Minibinder design against a bacterial DUF5615 domain-containing protein

Target, the DUF5615 domain-containing protein: MASVGHDVVWAGDWPEDPGDEIILARAYDDRGILVTLDKDFGELAVFRGSPHCGILRLVDFRASQQAAVCVQVLRKHADELAAGAIITAEPGILRIRNPHHPPS

Starting minibinder: SPPLLAEIYEAMAKEYGISVEEFKARISAMPGAEIIIIEDDDGDDPEVILILPKGEETEEIVEKMKKLPDFDVKATVDGDTVEIKVKKKKPG

All structures and binding outcomes here are computed predictions, and none has been checked by experiment.

1. The first candidate was I35T+I36P+E39D, all in the binder's first strand. I35 had made backbone hydrogen bonds with target G92 and L94, E39 had done likewise with target I96 and N98, and I36 had rested against target I96. Predicted affinity decreased sharply, and the binder could not be placed reliably. Proline was the likeliest culprit, since it lacks an amide hydrogen and distorts strands, though the swaps were not separated.

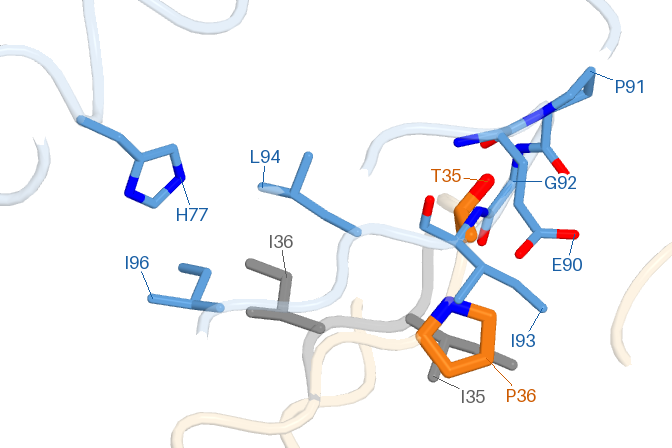
I35T and I36P near target G92, I93, L94 and I96, with old side chains gray, new ones orange and target residues blue. Here and below, any dashes link polar atoms that lie close in one sampled model; the text goes by what most predictions agree on, which may be fewer bonds.

2. I35T was then tried alone, at the position whose backbone paired with target G92 and L94. Predicted binding was essentially unchanged, and the starting design remained the current lead. Threonine kept the pairing, although binder D41 lost its contacts with target H100. Being β-branched like isoleucine, threonine probably suited the strand, and it could not by itself account for the previous result.

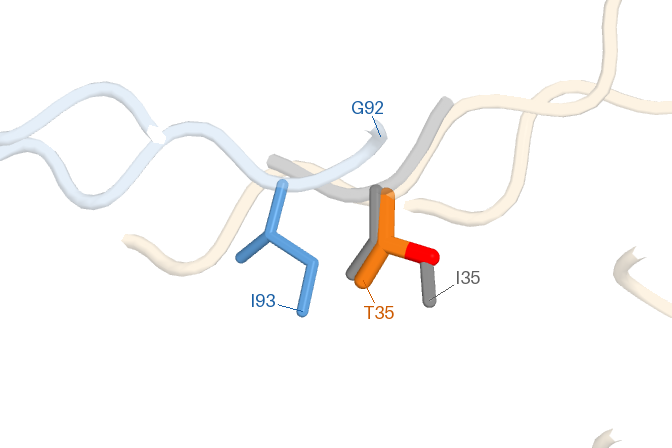
I35T beside target G92 and I93.

3. Next came I35Y+I37W+I38A. Binder I35 had paired with target G92 and L94, I37 had paired with target L94 and I96 while leaning on R95, and I38 had touched target I96. The candidate was expected to be a much weaker binder, with no dependable docking arrangement. The aromatic rings may have crowded the paired strands, while alanine gave up nonpolar surface.

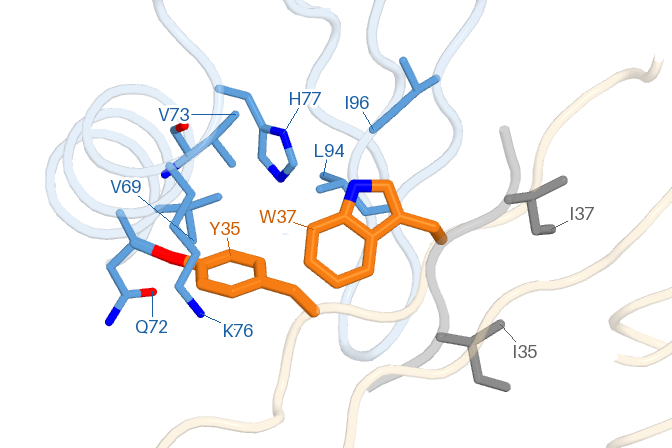
I37W and I35Y with target V69, Q72, V73, K76, H77, L94 and I96.

4. I35V+I36V+I37P replaced consecutive binder isoleucines that had run along target G92 to I96, with I35 and I37 supplying backbone bonds and I36 a side-chain contact. This was predicted to weaken binding greatly, and the complex became uncertain. The valines were mild changes, but proline at 37 could not donate a backbone hydrogen bond, which probably broke the pairing at its center.

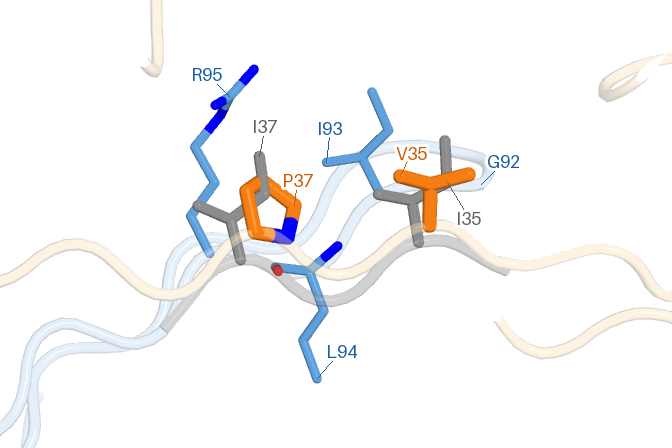
I37P and I35V along target G92 to R95.

5. In A33Y+I35V+I38T, the binder's loop residue A33 had only grazed target G92, I35 had paired with target G92 and L94, and I38 had lain against target I96. The combination was computed to be strongly unfavorable and gave no trustworthy binding mode. Added bulk at the strand's entrance or a polar group beside target I96 might have been responsible.

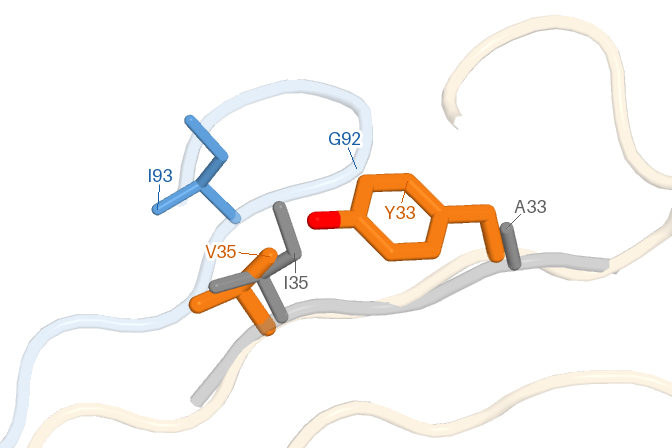
I35V and A33Y near target G92 and I93.

6. D40K reversed the charge of a binder strand residue that had been in marginal contact with target R97 and N98. Predicted affinity stayed about level, so the swap was not kept. The lysine brushed those residues and target H100, while binder D41 lost its hold on H100. The negative charge at 40 apparently mattered little.

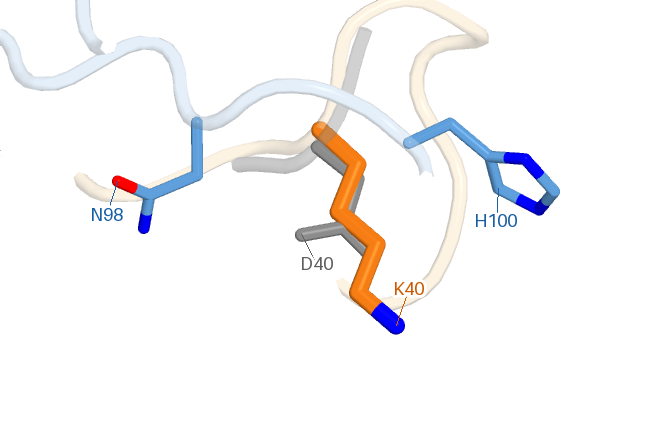
D40K near target N98 and H100.

7. E39M+D40V+D41G removed a run of binder acids. E39 had paired with target I96 and N98, and D40 had skimmed R97 and N98. D41, in the following loop, had formed a salt bridge with target R97, hydrogen-bonded to R97, N98 and H100, and nestled against P99 and H100. The candidate was predicted to bind far more weakly, and its position on the target was unresolved. Losing D41 was the most plausible cause, as glycine offers no carboxylate and loosens the backbone.

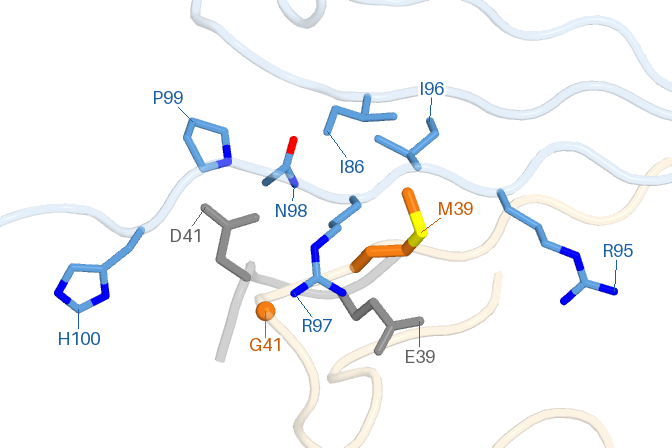
E39M and D41G along target R95 to H100.

8. E34I put a strand-favoring hydrophobic residue where the binder's glutamate had scarcely reached target G92. The computed effect was neutral, and the current lead stood. Isoleucine made the same slight contact, apparently finding nothing to bury itself against.

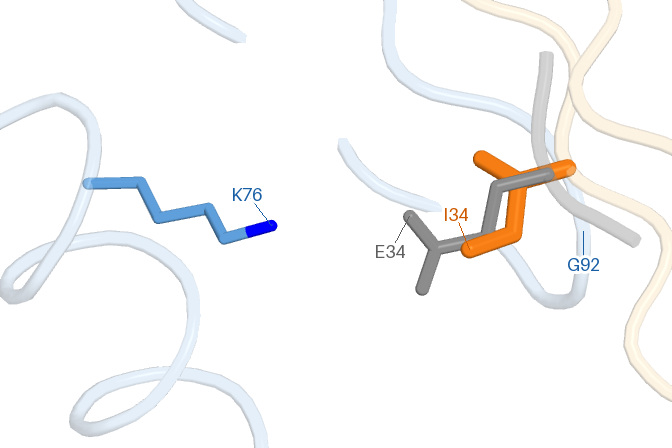
E34I with target K76 and G92.

9. I37A+E39S+D40N shortened two binder side chains and neutralized a third. I37 had paired with target L94 and I96 and lain against R95, E39 had paired with target I96 and N98, and D40 had been only loosely near R97 and N98. Predicted affinity increased, and this became the current lead. The backbone pairing survived and N40 gained a hydrogen bond to target N98. Meanwhile position 37 lost its contact with target R95, binder D41 its backbone bond to target R97, and binder D42 its bond to target H100. The new amide bond or the thinning of clustered negative charge may have outweighed those losses.

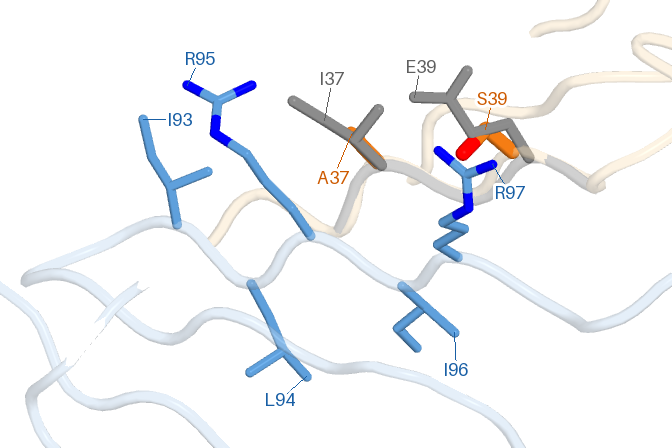
I37A and E39S along target I93 to R97.

10. Y9N+A37I+N40R was built on that design. Y9, in the binder's first helix, had glanced off target I93, A37 had paired with target L94 and I96, and N40 had hydrogen-bonded to target N98. A much weaker binder was expected, and no reliable complex emerged. Arginine may have forfeited the bond to N98, or replacing the tyrosine may have unsettled the helix that lay near the interface.

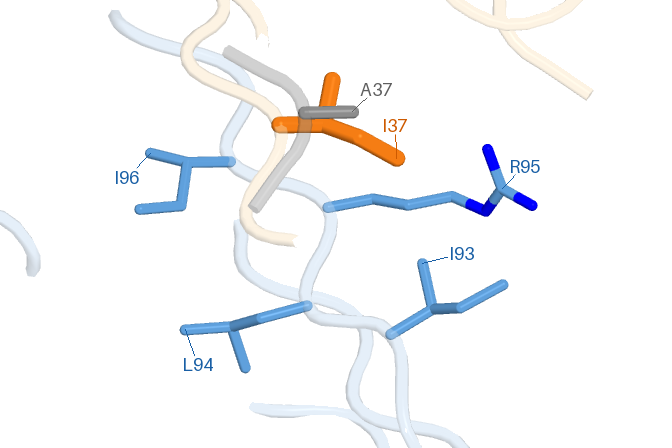
A37I beside target I93 to I96.

11. L5E+Y9R+A33N changed peripheral binder positions: helix residues L5 and Y9 had lightly touched target R95 and I93, respectively, and A33 had just reached target G92. The swaps were predicted to weaken binding severely, leaving the docking undetermined. Such faint contacts did not explain the loss. Charges in place of leucine and tyrosine may instead have disturbed the binder's own fold.

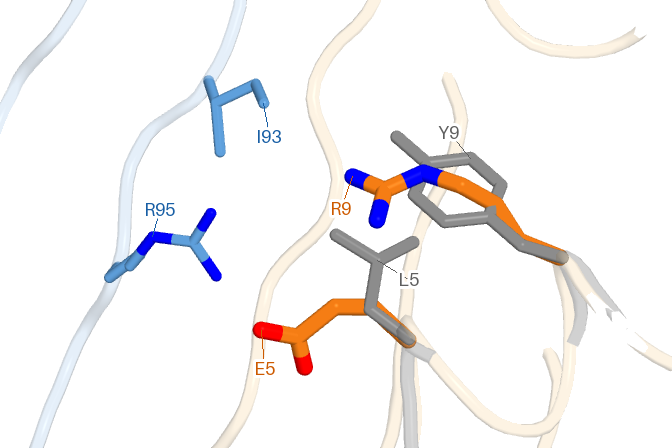
Y9R and L5E near target I93 and R95.

12. With E34D+I35A+D42M, binder E34 had been at the fringe of target G92, I35 had paired with target G92 and L94, and loop residue D42 had rested on target H100. Predicted affinity fell steeply, with no credible placement of the binder. Aspartate and alanine favor strands less than the residues they replaced, so that end may have frayed, although the methionine could also have contributed.

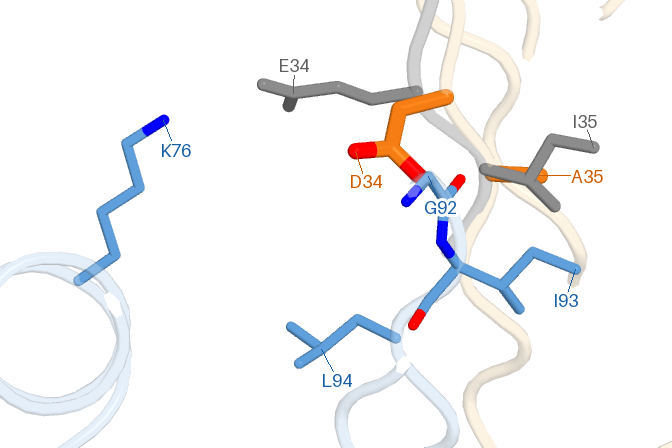
I35A and E34D with target K76, G92, I93 and L94.

13. A37I alone restored the original binder residue where alanine had offered only backbone bonds to target L94 and I96. The swap was computed to be favorable and was carried into the current lead. Isoleucine kept those bonds and again lay against target R95, while binder D41 gained packing against target R97 and N98. The branched side chain probably steadied the strand and covered the arginine's aliphatic stem. In hindsight, the gain in candidate 9 likely came from E39S, D40N or both, and the loss in candidate 10 from Y9N, N40R or both.

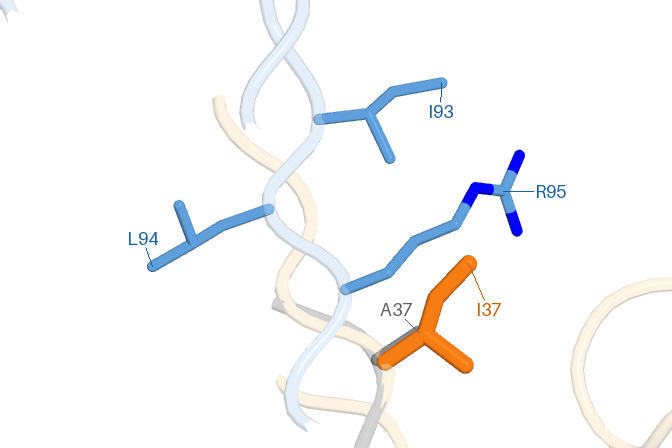
A37I beside target I93, L94 and R95.

14. S28A+D42N+E57L followed. S28 and E57, in the binder's second and third helices, had had no persistent contact with the target, whereas D42 had rested on target H100. The candidate was predicted to bind more tightly and took over as the current lead. A28 and L57 stayed clear of the target, N42 only brushed target P99, H100 and H101, and binder D41 lost its packing against target N98. The contacts did not explain the gain, which might have reflected steadier helices or less charge repulsion within the acidic loop.

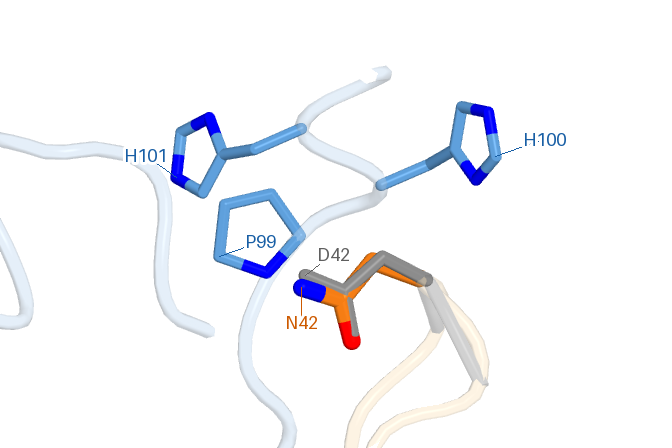
D42N near target P99, H100 and H101.

15. A33T+I37W+D41T altered binder A33, which had grazed target G92, and I37, which had paired with target L94 and I96 and covered R95. It also replaced D41, which had salt-bridged to target R97 and engaged N98 through H100. The set was computed to be highly unfavorable, and no definite binding mode remained. Threonine could not replace the salt bridge, and tryptophan may have been too large, but neither swap was tested alone.

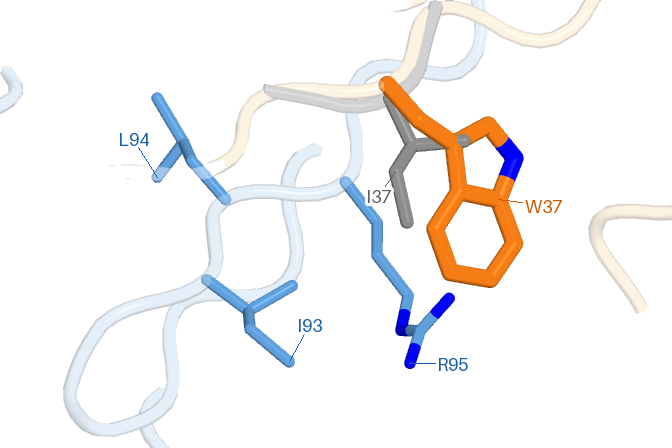
I37W beside target I93, L94 and R95.

16. In I35L+S39E+N40I, binder I35 had paired with target G92 and L94, S39 had paired with target I96 and N98, and N40 had hydrogen-bonded to N98. Predicted affinity dropped heavily, and the binder's placement was again uncertain. Glutamate at 39 had been compatible with docking in the starting design, so suspicion fell more on the loss of β-branching at 35 or of the polar side chain at 40.

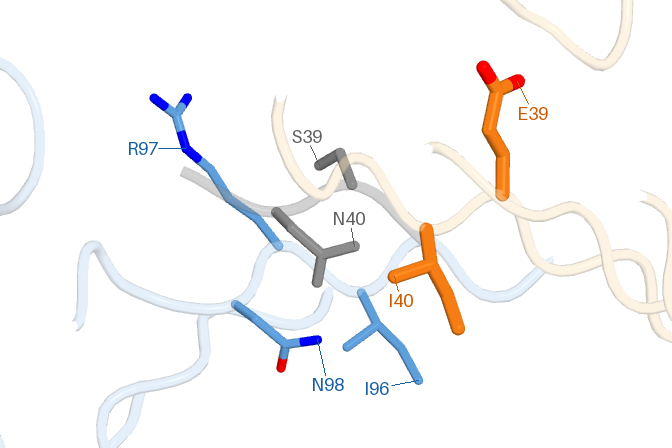
S39E and N40I near target I96, R97 and N98.

17. I37V+I38M+N42Q made conservative swaps in the binder. I37 had paired with target L94 and I96 and covered R95, I38 by then only skimmed target I96 and N98, and N42 had brushed target P99 to H101. The result was expected to be a far weaker binder, though it still docked. V37 kept the isoleucine's contacts and M38 settled against target I96, but Q42 drifted free. Binder N40 lost its bond to target N98, and binder D41 its packing on target H100, so loosening at the loop end may have been the cost.

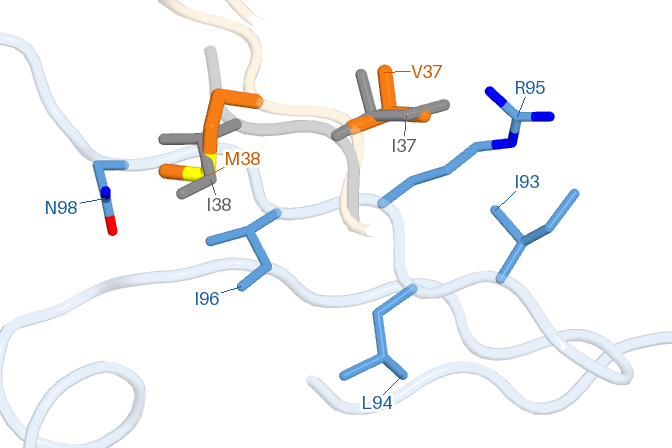
I37V and I38M along target I93 to I96 and N98.

18. A33Y+E34M+N40D enlarged the binder's A33 and replaced E34, both of which had hardly met target G92, and returned aspartate to the position that had hydrogen-bonded to target N98. This was predicted to weaken binding greatly, despite several added contacts. Y33 lay against target G92 and M34 against target G92 and I93. Binder I36 and I38 gained packing on target L94 and I96, respectively, and binder D78 formed a salt bridge with target K76. However, D40 lost the bond to target N98 and binder D41 its packing on target R97, which suggested that the additions could not compensate for a looser grip there.

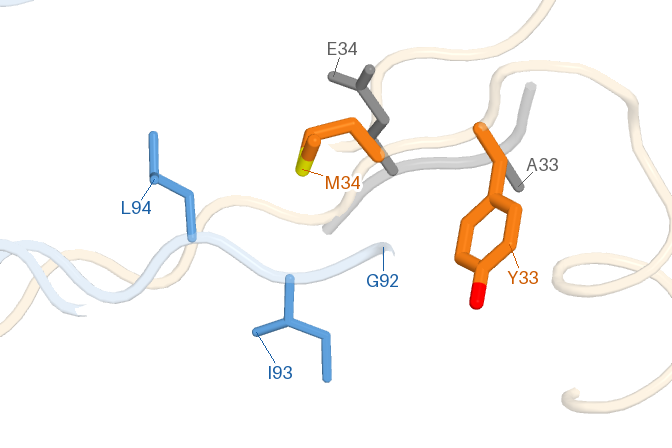
E34M and A33Y near target G92, I93 and L94.

The best design was candidate 14, carrying S28A+E39S+D40N+D42N+E57L relative to the start. It was expected to be a much stronger binder than the starting design, and its interface was predicted with confidence.

Final minibinder: SPPLLAEIYEAMAKEYGISVEEFKARIAAMPGAEIIIISNDNGDDPEVILILPKGELTEEIVEKMKKLPDFDVKATVDGDTVEIKVKKKKPG

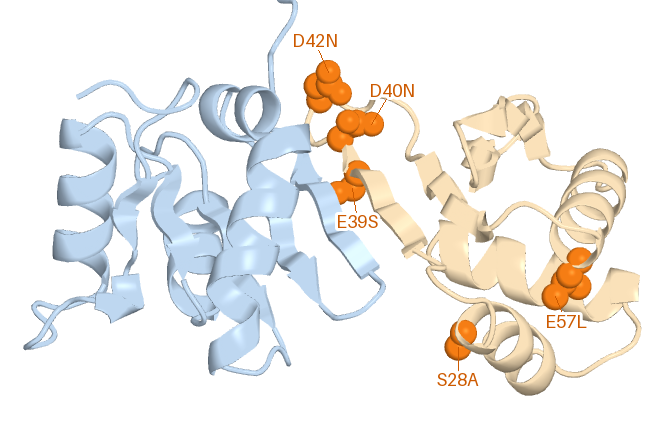
The whole final complex, with the target pale blue, the binder pale orange and side chains that differ from the start shown as orange spheres.

The predictions favored a binder that laid a regular strand alongside target G92 to N98, paired through the backbones of binder positions 35, 37 and 39. Position 35 suited isoleucine and tolerated threonine. Isoleucine at 36 covered target I96, and isoleucine at 37 covered target R95 and outperformed alanine. The favored continuation was serine at 39, asparagine at 40 to hydrogen-bond with target N98, and aspartate at 41 to form a salt bridge with target R97 and sit against P99 and H100. Asparagine at 42 and the helix swaps A28 and L57 helped as a group.

The predictions argued against proline in the strand, large aromatics at 35 or 37, replacing D41, and polar or charged swaps at binder L5 and Y9, although each warning rested on combined swaps. Extra hydrophobic contact near target G92 brought no computed benefit when the loop end slackened, so the predictions favored keeping the strand pairing and the grip on target R97 to H100 intact.